A leucine on one of the target's helices sat in the middle of this site, with hydrophobic binder side chains gathered around it and charged target residues nearby. The target was a DUF2622 domain-containing protein from Winslowiella, possibly one domain of it, and the binder was a 116-residue nanobody. All structures and binding outcomes here were computed, not measured.

Target sequence: MANFTVRIELNQATYDDLERLHDLLLAAGYSNLIEDISGTRFYLPLKEYVLASNSSAQQVLKQVERIAASVRPDPKILVTEAVSRCWLLAER

Starting nanobody: EVQLQASGGGLVQAGGSLRLSCAASRSISEFLFMGWYRQAPGKQRELVASIFRTGIIEYPDSVKGRFAISRDNAENTVYLQMNSLKPEDTAVYYCNTLDLDDGDFWGQGTQVTVSS

Co-folded model of the target and the binder:
Amino acid sequence: MANFTVRIELNQATYDDLERLHDLLLAAGYSNLIEDISGTRFYLPLKEYVLASNSSAQQVLKQVERIAASVRPDPKILVTEAVSRCWLLAER
Amino acid sequence: EVQLQASGGGLVQAGGSLRLSCAASRSISEFLFMGWYRQAPGKQRELVASIFRTGIIEYPDSVKGRFAISRDNAENTVYLQMNSLKPEDTAVYYCNTLDLDDGDFWGQGTQVTVSS
């Protein structure tokens, strides 16, 4: 089980495009929240999502590309398999 | 492979109602969303309603309050209840889904005609 952070940028996206991307990513099991050891949840920065999965980073990239491209063509995507994460973010 | 069968279109007077159905050949709980689009002659296809696997529902402003999307997982069917129909709602209505592994699927469409 690996922890992934995914950053997605859509070209010339409208607000409705970003809302749809968000809803699709949530439907696919991604989250815009990150949880600390106490169970407190924090909002990630815009364009960032997290996923815990047994998939490889390449498989995660393929899935995210399919989702993002369904909203707008030629998305920019970075998938990172995290070793550790630290943050200063707003509590949910 | 997913097959989507849209039905329930027809001719109705302005102010009337219709209910569209979209039956899927697989469990609809597997899809990221089920959606309805429409296309009038000479116009671009536009989103009418979506229901996501999470249960979130989206409508454009043009139909909000008049149309309602719902799903029945046991029947593998998504419904679009269309109320207070206007002549500008005249179009072919298509159902659509996205599967993470298999991609986009589209139904063949059902004609809705609203007379004044």

Numbering runs sequentially along each chain, without an antibody scheme. Each mutant was made from, and compared with, the best design up to that point, called the working design.

## Mutant 1: G103H

Gly103 in the binder's CDR3 only grazed the target's Arg66. With histidine there, predicted binding was much weaker, and no reliable pose emerged. So slight a contact does not explain the loss, but the loop may have needed glycine's small size or backbone freedom.

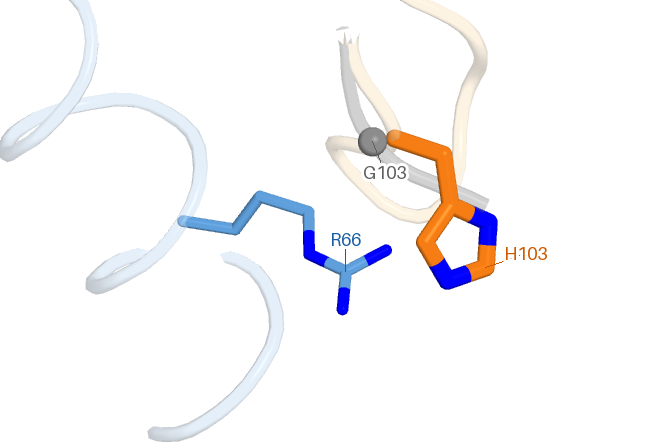
G103H overlaid on the earlier pose near Arg66, with the old side chain gray, the new one orange and target residues blue. Dashes in these pictures mark polar contacts in a single prediction; the text goes by what most predictions agree on, which may be fewer bonds.

## Mutant 2: R53Y

Arg53 in the binder's CDR2 hydrogen-bonded to the backbone of the target's Ala27. Tyrosine was predicted to impair binding severely. The complex could not be modelled with confidence, and a stiff ring was probably a poor substitute for arginine's long, flexible chain.

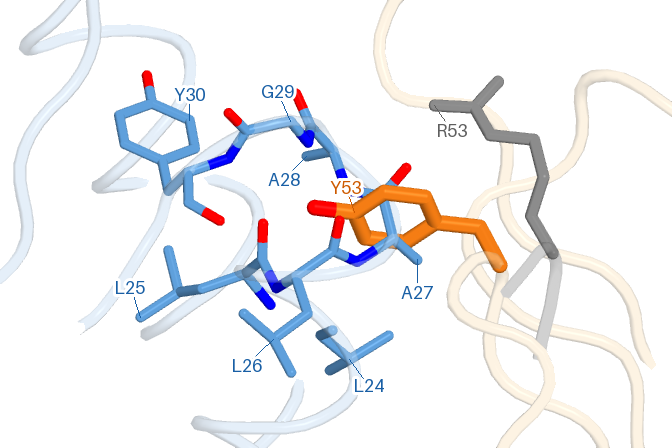
R53Y overlaid on the earlier pose, with target residues Leu24 through Tyr30.

## Mutant 3: E58I

Glu58, also in CDR2, made only glancing contact with the target's Arg20. The modelled interaction got far weaker with isoleucine, leaving no dependable pose. The old contact says little about why, though a branched hydrocarbon plausibly suited this highly charged part of the target badly.

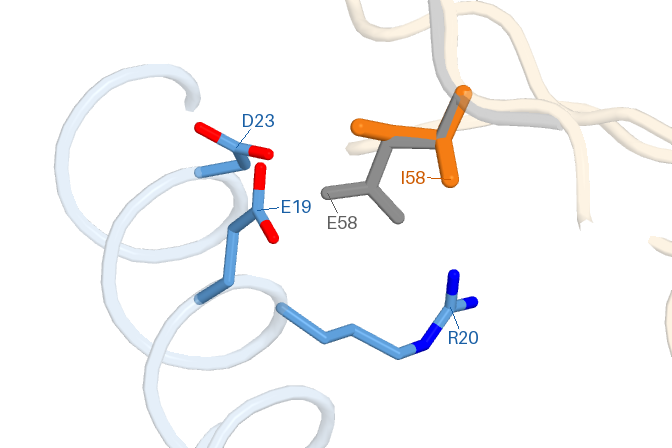
E58I overlaid on the earlier pose beside the target's Glu19, Arg20 and Asp23.

## Mutant 4: L32V

Leu32 in CDR1 rested against a hydrophobic patch made of the target's Leu24, Ala27, Ala28 and Ile67. Changing it to valine was predicted to be highly damaging, and the binder's placement became uncertain. Valine is also hydrophobic, but it is shorter and branches closer to the backbone, so it probably could not reach across the patch.

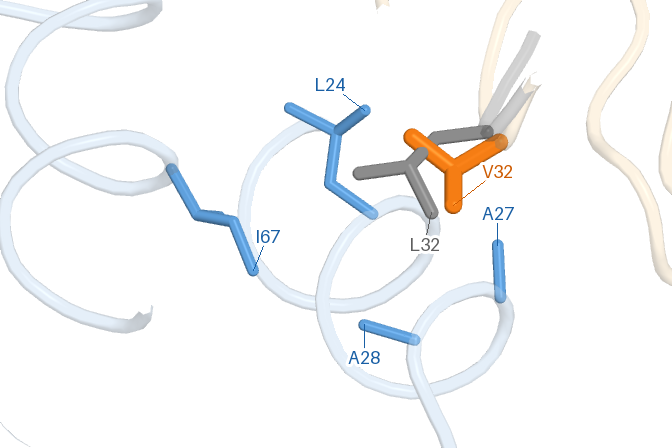
L32V overlaid on the earlier pose, with the target's Leu24, Ala27, Ala28 and Ile67.

## Mutant 5: D101N

Asp101 in CDR3 used its backbone to hydrogen-bond to the target's Arg66. Asparagine was predicted to be tolerated, with essentially no change, and the mutation was not carried forward. The same bond formed in the mutant, suggesting that the main chain mattered more here than the negative charge.

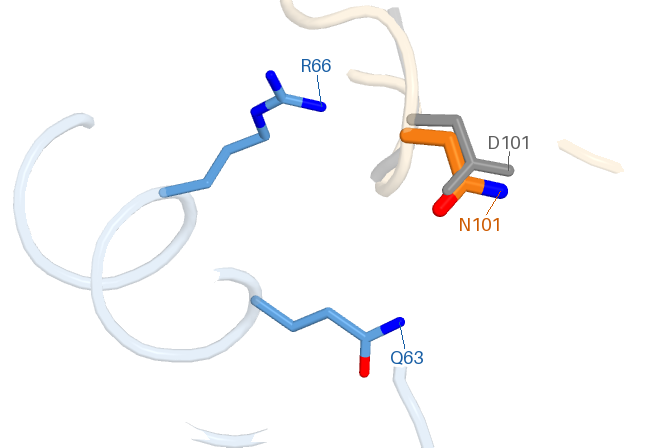
D101N with the target's Gln63 and Arg66.

## Mutant 6: L32G

This mutation removed the binder side chain that lay over the target's Leu24, Ala27, Ala28 and Ile67. It was expected to reduce affinity sharply, and it gave no trustworthy pose. As with valine, the likely problem was an unfilled hydrophobic patch, and glycine may also have loosened the loop.

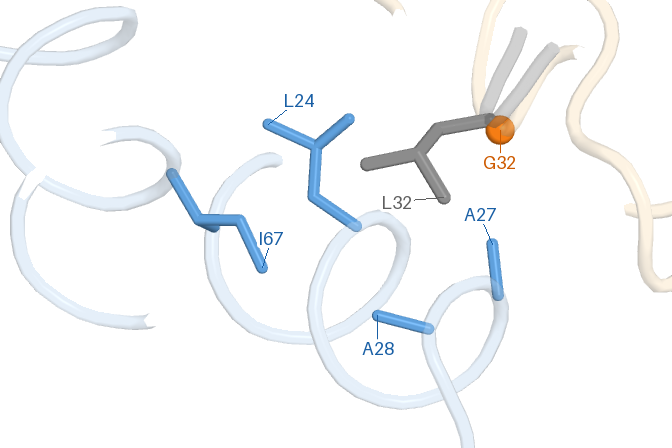
L32G overlaid on the earlier pose, facing the target's Leu24, Ala27, Ala28 and Ile67.

## Mutant 7: L100Q

Leu100 in CDR3 leaned on the target's Gln63 and Ile67, while its backbone hydrogen-bonded to Arg66. Predicted binding was weaker with glutamine, and the pose was uncertain. Glutamine can offer the same backbone bond, so the cost more likely came from putting a polar amide against the target's Ile67.

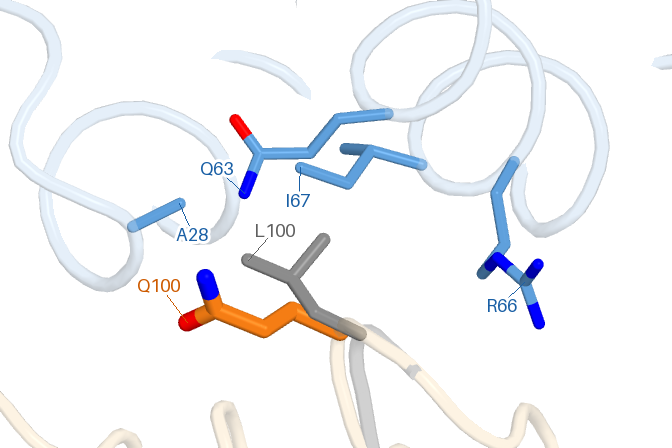
L100Q with the target's Ala28, Gln63, Arg66 and Ile67.

## Mutant 8: R53S

Serine replaced the binder arginine that hydrogen-bonded to the backbone of the target's Ala27. The modelled interaction became much weaker, with no convincing arrangement of the two proteins. A hydroxyl can also donate a hydrogen bond, so arginine's length or charge may have been what was missed.

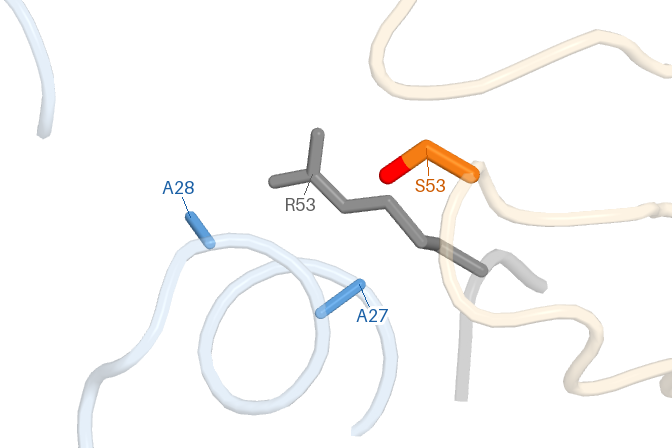
R53S next to the target's Ala27 and Ala28.

## Mutant 9: S50R

Ser50 in CDR2 formed a hydrogen bond with the target's Arg20. Arginine in its place was predicted to impair binding.

The pose shifted. The new Arg50 hydrogen-bonded to the backbone of the target's Ser70, which the binder's Phe52 now also touched. Meanwhile, the binder's Leu32 came away from the target's Ala27 and Ala28, and its Phe33 left the target's Leu24. A bulky positive residue probably could not sit beside the target's Arg20, and the new contacts apparently did not make up for the lost packing.

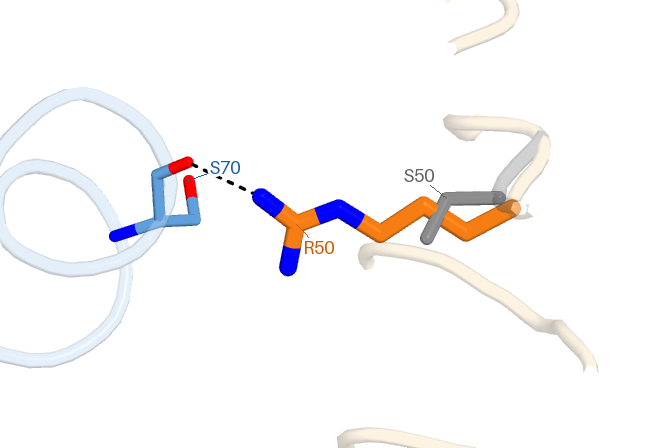
S50R near the target's Ser70, with the old binder overlaid on the new pose.

## Mutant 10: D101P

Proline went into the CDR3 position whose backbone bonded to the target's Arg66. This was predicted to be very damaging, and no reliable complex was obtained. Asparagine had preserved that bond, whereas proline restricts the main chain and lacks an amide hydrogen, so it may have distorted the loop.

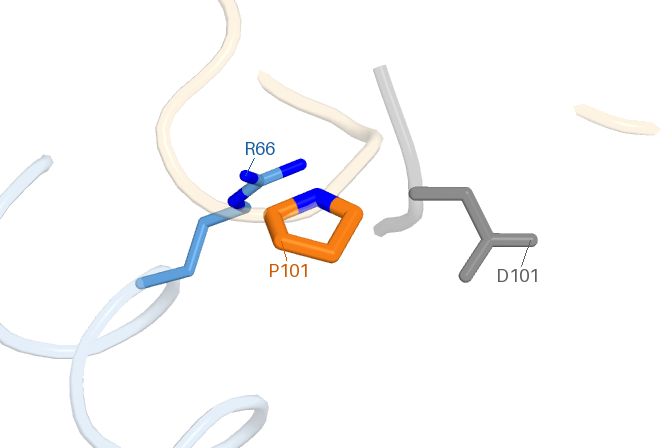
D101P overlaid on the earlier pose beside the target's Arg66.

## Mutant 11: F52Y

Phe52 in CDR2 lay against the target's Asp23 and Leu24. With tyrosine, predicted binding was stronger, and this mutant became the working design.

The ring kept both contacts, and the binder's Leu98 gained one with the target's Leu24. Tyrosine suits a border between hydrophobic and charged surface, but no new hydrogen bond appeared in this model. The benefit may have come from a slightly closer fit around that target leucine.

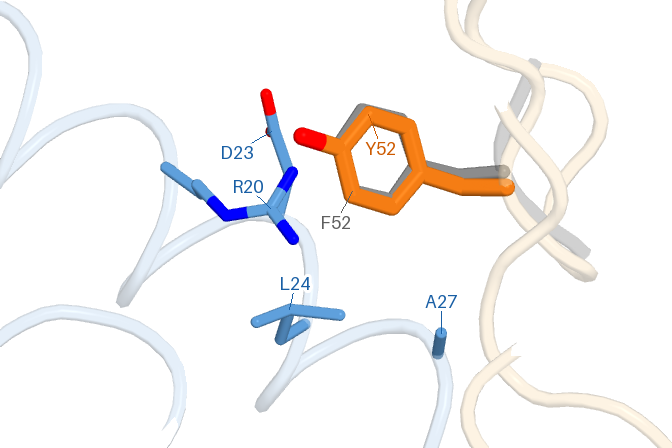
F52Y with the target's Arg20, Asp23, Leu24 and Ala27.

## Mutant 12: L98Y

Leu98 in CDR3 now touched the target's Leu24. Enlarging it to tyrosine was expected to reduce affinity greatly, and the binder could not be placed with confidence. There was probably too little room for a ring among the side chains already crowded around that leucine.

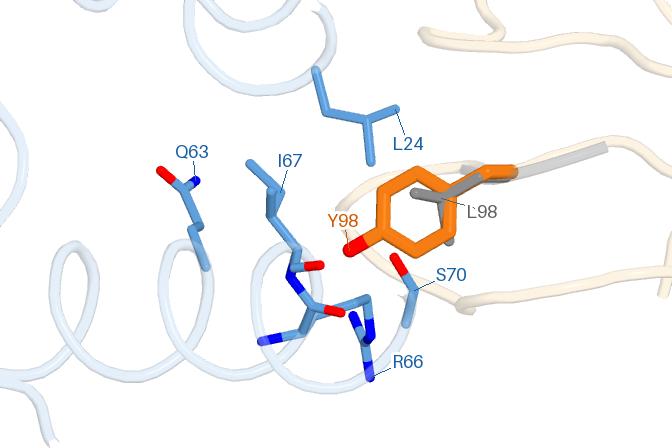
L98Y overlaid on the earlier pose, with the target's Leu24, Gln63, Arg66, Ile67 and Ser70.

## Mutant 13: Y52P

The binder's Tyr52 covered the target's Asp23 and Leu24. Proline made the modelled interaction far weaker and left the pose unresolved. Phenylalanine and tyrosine both offered a broad flat face here, which proline could not supply, and it may have bent CDR2 as well.

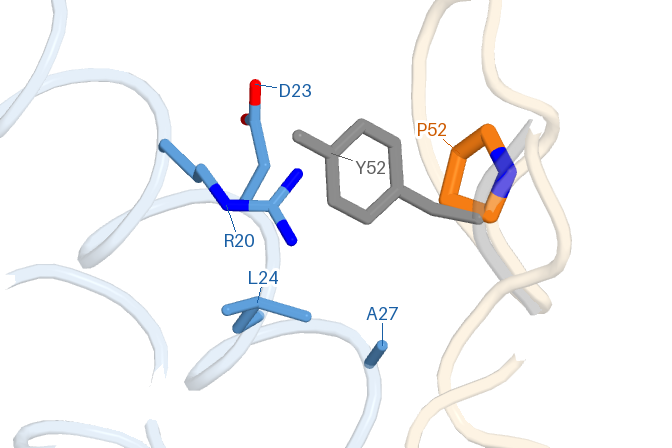
Y52P overlaid on the earlier pose, with the target's Arg20, Asp23, Leu24 and Ala27.

## Mutant 14: R53T

The binder's Arg53, still bonded to the backbone of the target's Ala27, was changed to threonine. Predicted binding was again much weaker, without a dependable pose. Like serine, threonine is short and neutral, which added to the case that this position needed arginine's reach or charge.

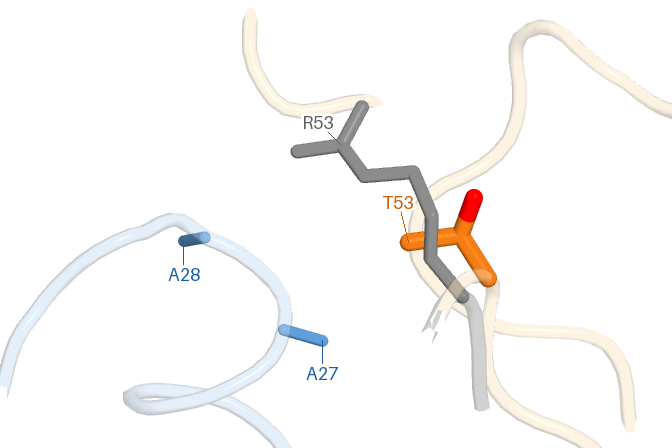
R53T beside the target's Ala27 and Ala28.

## Mutant 15: E58R

In the working design, the binder's Glu58 sat close to the target's Glu19 and Asp23, all of them negatively charged. Arginine was predicted to improve binding greatly, and the mutation joined F52Y in the working design.

Arg58 lay along the target's Glu19 and formed salt bridges with both Glu19 and Asp23. The binder's Tyr52 also gained a hydrogen bond to the target's Arg20. The reversal most likely turned repulsion into attraction. Isoleucine had removed the negative charge too, though in the starting design, and its poor predicted binding suggests that a charged partner was needed here.

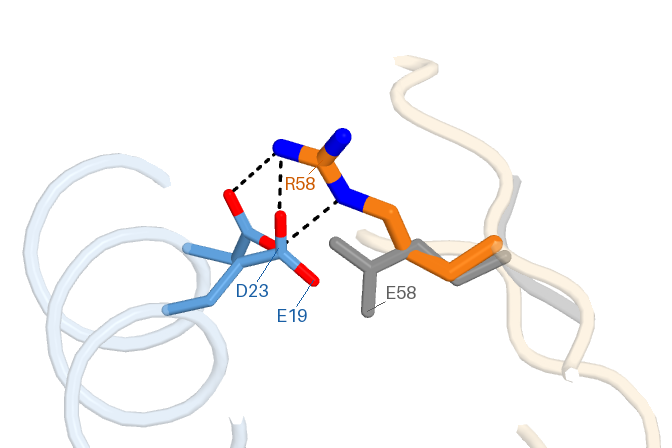
E58R with the target's Glu19 and Asp23.

## Mutant 16: F33E

Phe33 in CDR1 was nestled against the target's Arg20 and Leu24. Glutamate was predicted to be damaging, so phenylalanine stayed.

Glu33 did form a salt bridge with the target's Arg20 and still touched Leu24, while the binder's Leu98 picked up contact with the target's Ser70. However, the bond from the binder's Tyr52 to Arg20 was lost. The salt bridge probably could not repay that loss along with the cost of replacing a ring with a charge beside a leucine.

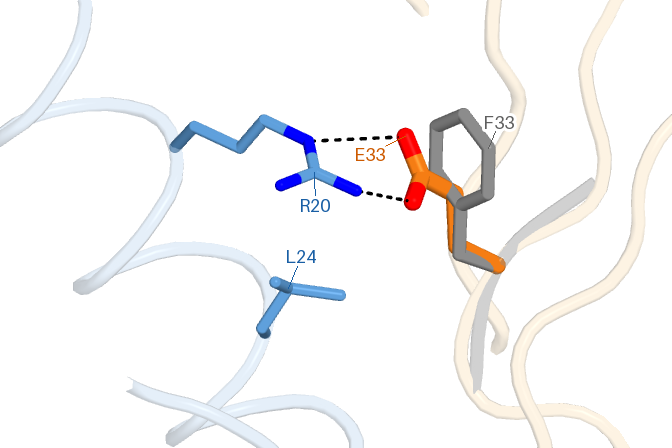
F33E with the target's Arg20 and Leu24.

## Mutant 17: R53S

Serine was tried again, now with Tyr52 and Arg58 in the binder. Here Arg53 both pressed against the target's Ala27 and hydrogen-bonded to its backbone. The modelled interaction got weaker, and arginine was kept.

This time a pose was obtained, in which Ser53 made the hydrogen bond but lacked the packing. The bond alone therefore seemed insufficient. The drop was smaller than before, perhaps because the improved contacts elsewhere held the binder in place.

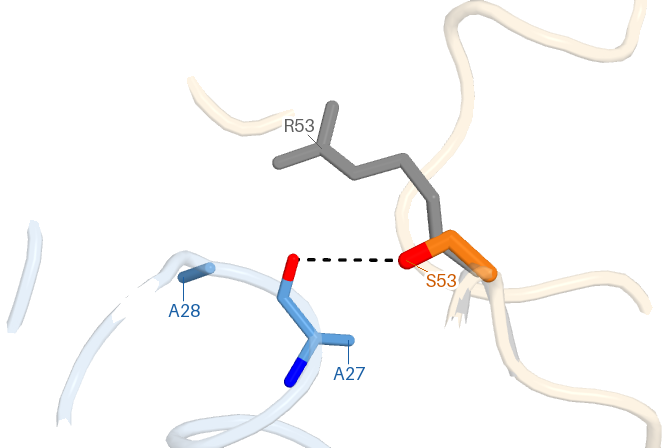
R53S with the target's Ala27 and Ala28.

## What the predictions favored

The best design overall was mutant 15, carrying F52Y and E58R. Its predicted binding was much stronger than that of the starting nanobody, and its interface was modelled with confidence.

Final nanobody: EVQLQASGGGLVQAGGSLRLSCAASRSISEFLFMGWYRQAPGKQRELVASIYRTGIIRYPDSVKGRFAISRDNAENTVYLQMNSLKPEDTAVYYCNTLDLDDGDFWGQGTQVTVSS

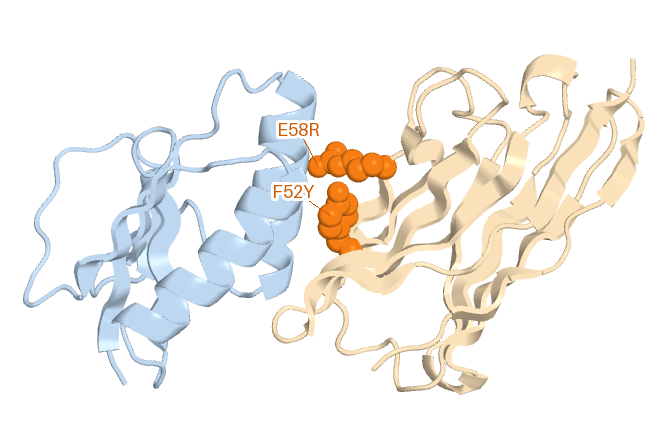
The final complex, with the target pale blue, the binder pale orange and side chains that differ from the start as orange spheres.

The predictions favored close-fitting hydrophobic cover over the target's Leu24, Ala27, Ala28 and Ile67. That meant leucines at binder positions 32, 98 and 100, phenylalanine at 33 and an aromatic ring at 52, preferably tyrosine, which could also bond to the target's Arg20.

Around that center, they favored arginine at binder position 58 to pair with the target's Glu19 and Asp23, and arginine at 53 to both pack against and bond to Ala27. The binder's backbone at 100 and 101 held the target's Arg66, with aspartate or asparagine serving equally at 101. The binder's Thr54 touched the target's Leu26 and Ala27, and its Ile56 touched Asp23, but neither was varied.

On the binder, the changes to avoid were shortening Leu32 or Arg53, putting a ring at 53, adding bulk at 50, 98 or 103, placing polar side chains at 33 or 100, using an acid or isoleucine at 58, and introducing proline at 52 or 101. New polar contacts were predicted to help where the hydrophobic center stayed covered, and not where they came at its expense.